Student: The target is the FeS cluster biogenesis domain-containing protein from Floccifex: MQITDNAKAILEKMLKEENKNCLTFFTQGSGCHTRLCMDFIVVSDGNQINGLYVDMSEETSRMLEGIILDAKDGNLVIQSTNSNCSGCSNCSSCDGGCA

The starting minibinder is: QEIPVTVTLPPGSTYRLESVRYNKAEDKNSPYNLIEFKYIIYDKNGKKKIRYKFLFIPISEEEEEVEVEVEEEGNKLIFRFRFRRLQ

Structure prediction before any mutation:
Amino acid sequence: MQITDNAKAILEKMLKEENKNCLTFFTQGSGCHTRLCMDFIVVSDGNQINGLYVDMSEETSRMLEGIILDAKDGNLVIQSTNSNCSGCSNCSSCDGGCA
Amino acid sequence: QEIPVTVTLPPGSTYRLESVRYNKAEDKNSPYNLIEFKYIIYDKNGKKKIRYKFLFIPISEEEEEVEVEVEEEGNKLIFRFRFRRLQ
Repeated sequence: MQITDNAKAILEKMLKEENKNCLTFFTQGSGCHTRLCMDFIVVSDGNQINGLYVDMSEETSRMLEGIILDAKDGNLVIQSTNSNCSGCSNCSSCDGGCA
Repeated sequence: QEIPVTVTLPPGSTYRLESVRYNKAEDKNSPYNLIEFKYIIYDKNGKKKIRYKFLFIPISEEEEEVEVEVEEEGNKLIFRFRFRRLQ
């Protein structure tokens, strides 16, 4: 997972408003309706991304692989490091048995 | 599709929903859009505390418009999202 300087600036302001210092990532729900969430907490130490404390399980960390937390026009947005379109410009669709 | 967010209020507190932002990814390779909740909790003394919550919404063939409903259940707020087709 990556956090851009643009996102860091926004997150730092939000963290300060809540008097928090860490991003926590977690899932809610079960089965096919599992939803990924982010919130703010306070920690004394831990892992950091771009100088921000982050808290997540190993499973959540795998879900966030290749994810970039970025910002555009003052809004947090999610980007991906996987630009798989360059190597898959003609990806095979499932043609078997379908019209 | 319903995507509830639950917030538990401390006893004697009230709330105000300040904003809900649906931040759409411009990059088609992104797996998520982001919903940002900003709300304010007023404690029993009227002291205000700003809070944020964020949801990662899988990008799908869902339409652009999002409606938000708030339901109170005891000391919990339940924020429900409905994606509505524009055409």

Tutor: All structures and effects here come from computation, not from experiment.

Student: The first candidate is N23R/E26I/S30N. Binder Asn23 touches target Asn75 and hydrogen-bonds to Leu76's backbone, Glu26 forms a salt bridge with Lys72, and Ser30 bonds to Ile78's backbone beside Gln79. What happens?

Tutor: Little change is expected, so the starting design remains our template, the best so far. Arg23 bonds to Asn75 instead, Ile26 rests against Lys72, and Asn30 keeps the Ile78 bond. These positions seem tolerant, though gains and losses could cancel.

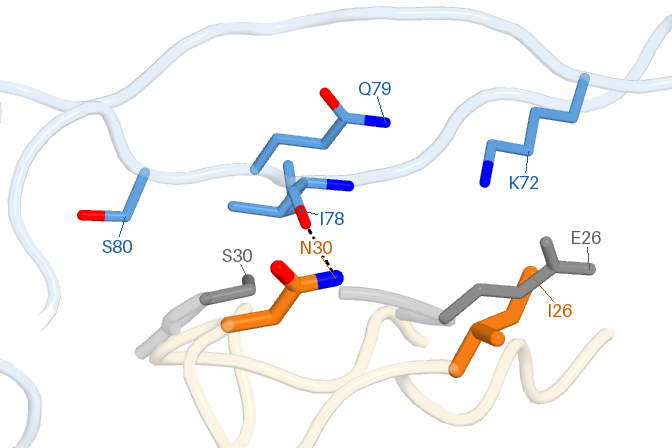
S30N and E26I near target Lys72, Ile78 and Gln79, with old side chains gray, new ones orange and target residues blue. Throughout, dashed lines are the polar contacts of just the one model drawn; the description keeps to bonds found in a majority of the models.

Student: What about E26A/D27N? Binder Glu26 pairs with target Lys72, while Asp27 grazes Gln79 and Ser80.

Tutor: This is expected to help, and both swaps enter the template. Ala26 gives up the salt bridge, but Asn27 hydrogen-bonds to Gln79, and binder Lys38 now pairs with target Glu17. The Lys72 bridge looks dispensable, though neither swap can claim the gain alone.

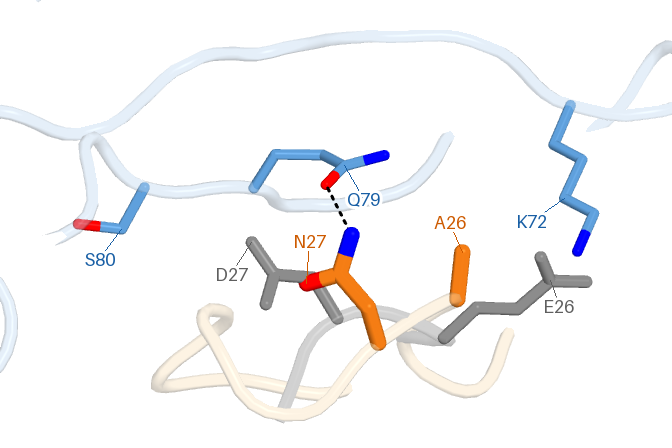
E26A and D27N beside target Lys72, Gln79 and Ser80.

Student: Next is N29R/L34E/F56M. Binder loop residue Asn29 skims target Ser80. On the strands, Leu34 contacts Leu76 and Ile78, and Phe56 lies against Phe25, Leu36, Cys37 and Ile78.

Tutor: Expect that to hurt badly. Arg29 hardly engages, Glu34 loses Leu76, and Met56 loses Cys37 while keeping the backbone bond to Leu36. Putting a charge on this hydrophobic patch and removing an aromatic ring could both be costly.

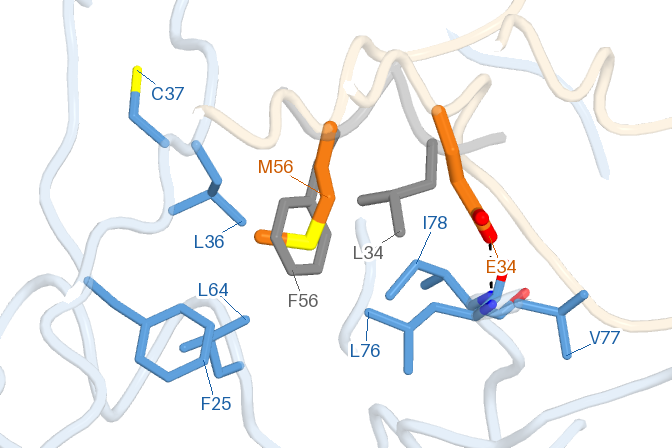
F56M and L34E among target Phe25, Leu36, Leu76 and Ile78.

Student: And R21Q/R51L/Y52K? Binder Arg21 hydrogen-bonds to target Asn75, and Arg51 touches Glu18. Tyr52 covers Met14 and Phe40 and bonds to Glu17 and Glu18.

Tutor: The combination is expected to hurt severely. Gln21 retains its bond, but Leu51 scarcely reaches Glu18, and Lys52 keeps only the backbone bond to it. I suspect the lost ring, which covered nonpolar surface beside the target's helix, but it isn't tested separately.

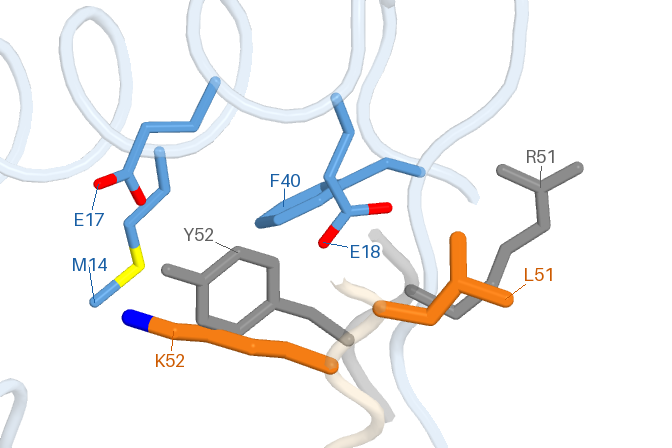
Y52K and R51L facing target Met14, Glu17, Glu18 and Phe40.

Student: In Y32Q/E36Q, binder Tyr32 starts out nestled against target Leu36, Ile67 and Ile78, and Glu36 only brushes Met14.

Tutor: This candidate should hurt considerably. Gln32 loses most of that packing, Gln36 remains marginal, and binder Lys38's salt bridge disappears. A polar amide is probably a poor substitute for a broad ring on these aliphatic side chains.

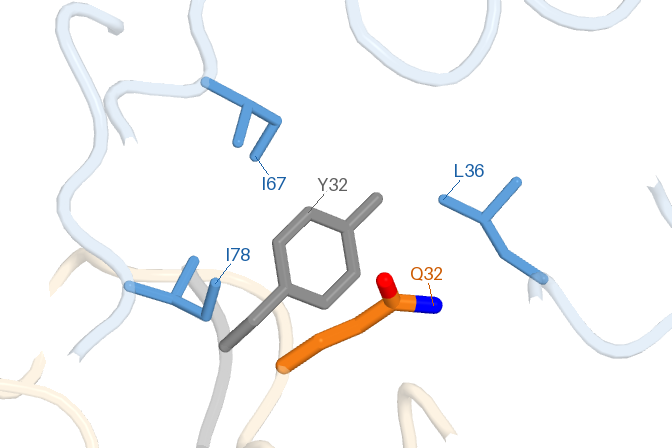
Y32Q with target Leu36, Ile67 and Ile78.

Student: How does P4T fare? Pro4, in the binder's first strand, has no stable target contact in this template.

Tutor: It is expected to help, so we keep it. Thr4 has no stable contact either, leaving the gain unexplained by the interface. Threonine generally suits strands better than proline, so it may steady the binder's fold.

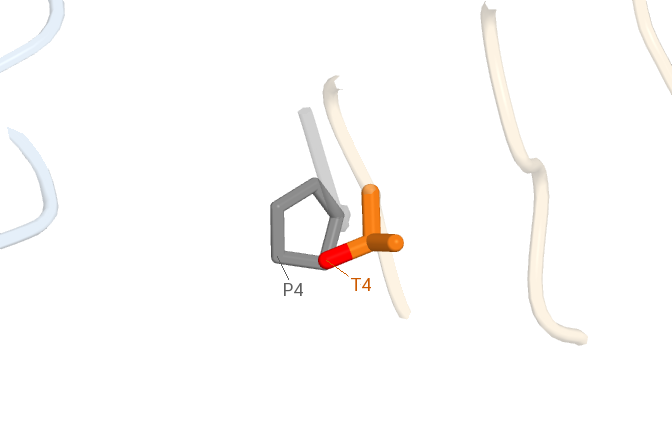
P4T, with no target residue near enough to draw.

Student: Then comes N27D/R51Q. Binder Asn27 bonds to target Gln79, and Arg51 leans on Glu18.

Tutor: No real difference is expected, and the template stands. Asp27 and Gln51 both make only glancing contact. Apparently neither original interaction is essential here, which cautions against crediting the earlier gain to Asn27's bond.

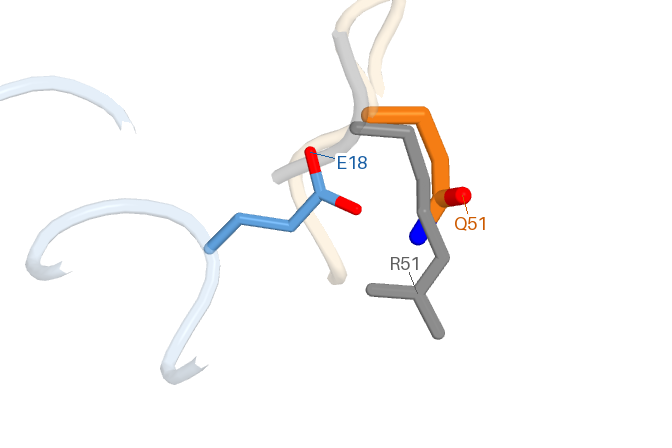
R51Q next to target Glu18.

Student: What of K24L/R51D? Binder Lys24 grazes target Val77, and Arg51 still rests on Glu18.

Tutor: That pair is expected to hurt a great deal. Leu24 has no lasting contact, Asp51 sits near the target's acidic Glu18 and Asp39, and binder Lys38 loses its bridge. Since neutral glutamine was tolerated at 51, charge repulsion is plausible, although K24L may contribute.

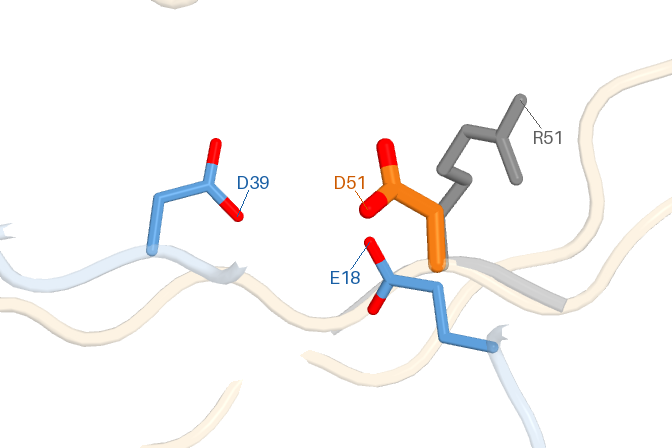
R51D near target Glu18 and Asp39.

Student: Now A26L/K53E/I59P. Binder Ala26 touches target Val77 and Gln79, Lys53 forms a salt bridge with Asp39, and loop residue Ile59 has no regular partner.

Tutor: Together they are expected to help, and all are carried forward. Leu26 lies against Lys72 and Val77, while Pro59 stays clear of the target. Glu53 puts a like charge near Asp39, but binder Arg51 now bridges to both Glu18 and Asp39. Removing the neighboring lysine may free that arginine to serve the acidic patch, though the swaps' effects can't be separated.

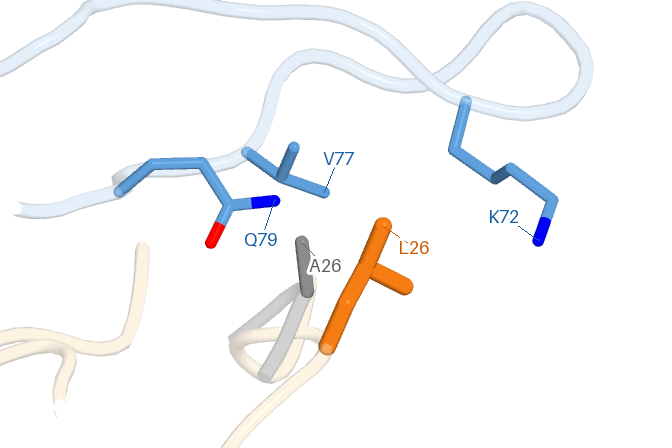
A26L beside target Lys72, Val77 and Gln79.

Student: And N29Q? Binder Asn29 just skirts target Ser80 and Asn82.

Tutor: It should neither help nor hurt, so Asn29 stays. Gln29 is equally peripheral, and binder Ser30 picks up contact with Gln79. A longer amide seems to offer little at this edge.

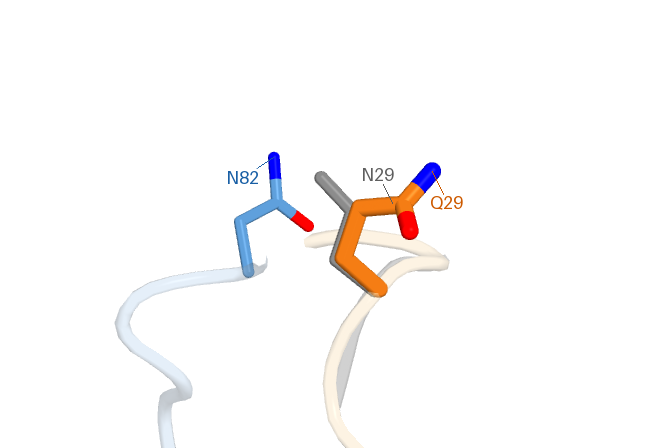
N29Q near target Asn82.

Student: What does I50Y do? Ile50, on the binder's fourth strand, lightly touches target Glu17 and Glu18.

Tutor: It is expected to hurt greatly. The binder docks differently, with Tyr50 taking the contacts to Met14, Glu17, Glu18 and Phe40 that Tyr52 had. The added tyrosine may compete for that site and pull the strand out of register, so more contacts at one residue needn't mean a better interface.

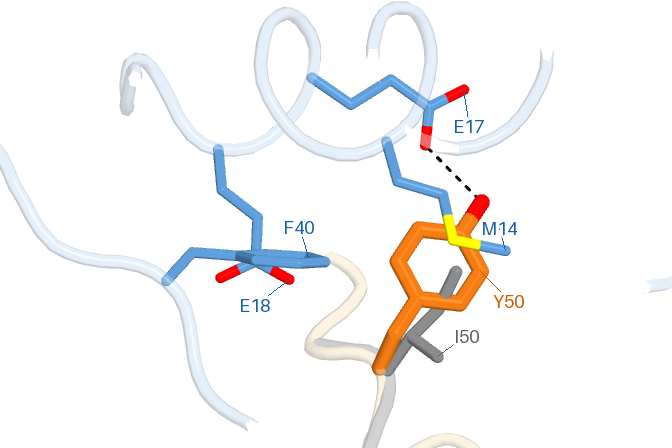
I50Y near target Met14, Glu17, Glu18 and Phe40, with the old binder laid onto the new pose.

Student: Consider I3V/L34E/E36Q. Binder Ile3 touches target Arg35, Leu34 sits on Leu76 and Ile78, and Glu36 brushes Met14 and Leu76.

Tutor: Expect these swaps to hurt substantially. The pose shifts and Val3 loses Arg35. Glu34 and Gln36 bond to the backbones of Ile78 and Leu76, while binder Ser30 and Asn23 lose their bonds there. New hydrogen bonds thus seem merely to replace old ones, at the cost of leucine's packing. Both L34E and E36Q have appeared in earlier setbacks, but never alone.

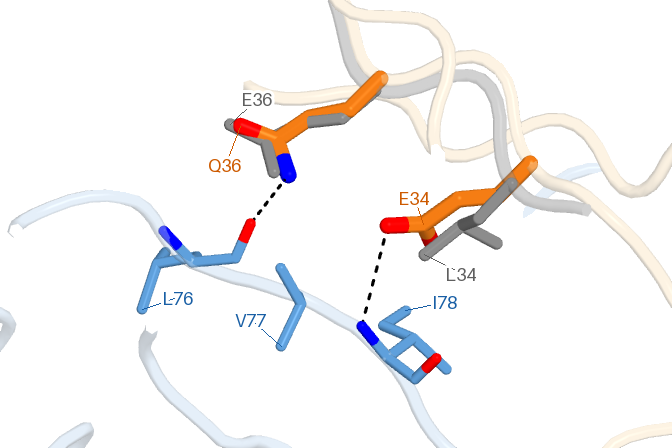
L34E and E36Q by target Leu76, Val77 and Ile78, with the old binder overlaid on the new pose.

Student: How about T6I/S30H/K44P? Binder Ser30 bonds to target Ile78's backbone, while Thr6 and Lys44 have no consistent contacts.

Tutor: They are expected to hurt heavily. In an altered pose, His30 bonds to Glu65's backbone and touches Ile67, Ile6 makes a backbone bond to Arg35, and Pro44 remains unengaged. Histidine may be too bulky where serine and asparagine fit, but the other swaps could also disturb the binder.

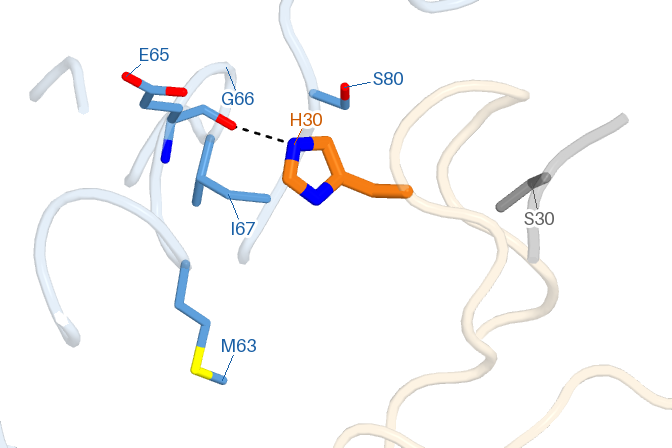
S30H near target Glu65 and Ile67, with the old binder superimposed on the new pose.

Student: And L26S? Binder Leu26 rests on target Lys72 and Val77.

Tutor: The expected effect is negligible, so the template keeps leucine. Ser26 still touches Lys72 and trades Val77 for a hydrogen bond to Gln79. This position seems to accept polar and nonpolar residues alike, so leucine's packing probably doesn't explain the earlier gain by itself.

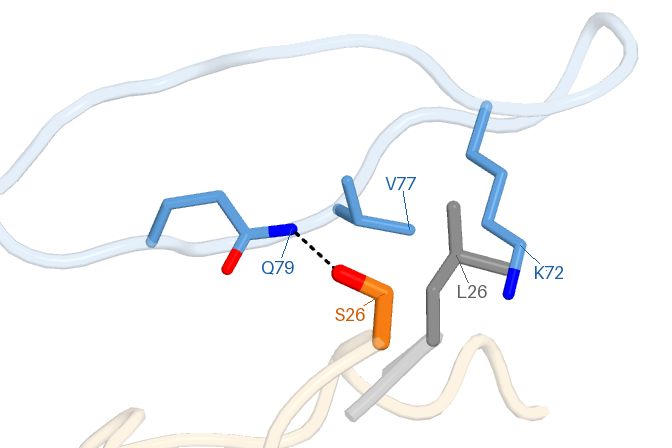
L26S with target Lys72, Val77 and Gln79.

Student: Next, N27P/L34F/R51L. Binder Asn27 now only grazes target Gln79, Leu34 contacts Leu76 and Ile78, and Arg51 pairs with Glu18 and Asp39.

Tutor: This is expected to hurt sharply. No reliable binding arrangement emerges, so new contacts can't be described. Leucine cannot make arginine's salt bridges, phenylalanine might crowd the patch, and proline could distort the loop, but the cause is unresolved.

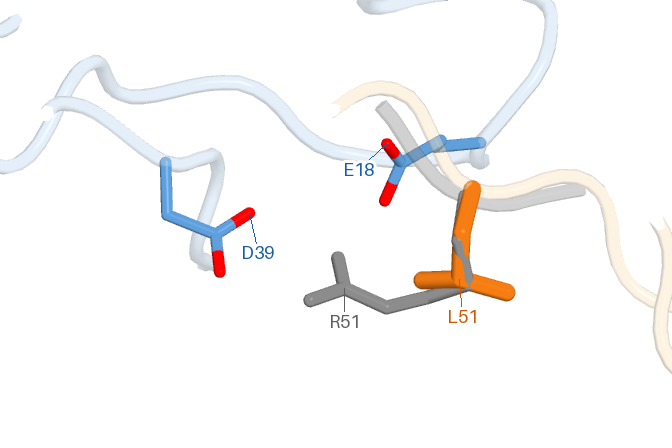
R51L near target Glu18 and Asp39, with the variant laid onto the earlier design's pose.

Student: What about P31L/K38N/F54M? Binder Pro31 touches target Ile67, and Lys38 pairs with Glu17. Phe54 sits among Met14, Met38, Phe40 and Leu76, bonding backbone to backbone with Met38.

Tutor: That candidate is expected to hurt markedly. The binder repositions: Leu31 loses contact, Asn38 moves to Asn75 and Leu76, and Met54 pairs with Leu36, formerly the partner of binder Phe56. The Phe54 ring may help hold the strand in register, though the swaps share the blame.

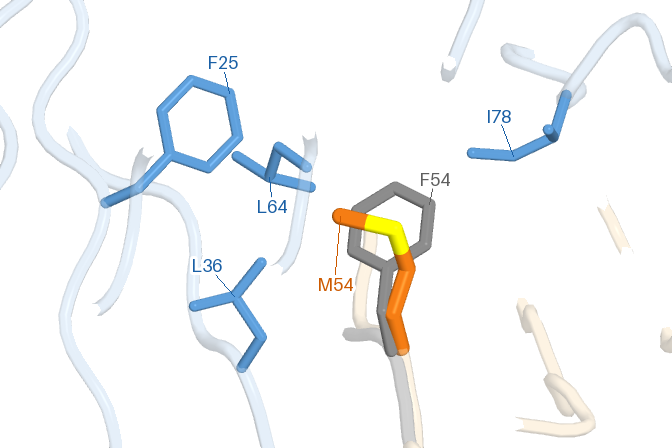
F54M near target Phe25, Leu36 and Ile78, with the old binder placed on the new pose.

Student: Which design is best overall?

Tutor: The template carrying P4T/E26L/D27N/K53E/I59P. It is predicted to be far better than the start, with a confidently modelled interface: QEITVTVTLPPGSTYRLESVRYNKALNKNSPYNLIEFKYIIYDKNGKKKIRYEFLFIPPSEEEEEVEVEVEEEGNKLIFRFRFRRLQ

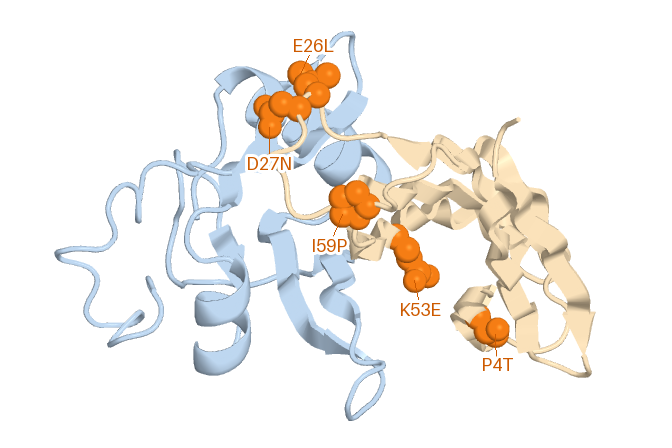
The final complex, with the target pale blue, the binder pale orange and side chains differing from the start as orange spheres.

Student: So what does this target want from a binder?

Tutor: The predictions favor a strand paired with the backbone of target Leu36 and Met38, carrying aromatics at binder 52, 54 and 56. Tyr52 meets Met14, Glu17, Glu18 and Phe40, while Phe54 and Phe56 cover the hydrophobic surface from Phe40 across to Phe25. Binder Tyr32 and Leu34 extend that coverage over Ile67, Leu76 and Ile78. Most evidence for these roles comes from combined swaps.

Around this core, they favor arginine at binder 51 facing the target's acids, though glutamine was tolerated alongside Lys53. They also favor a small hydrogen-bonding residue at 30 and threonine over proline at 4, while 26 and 29 allow some freedom. They disfavor an acid at 34 or 51, replacing the core aromatics, and a competing tyrosine at 50.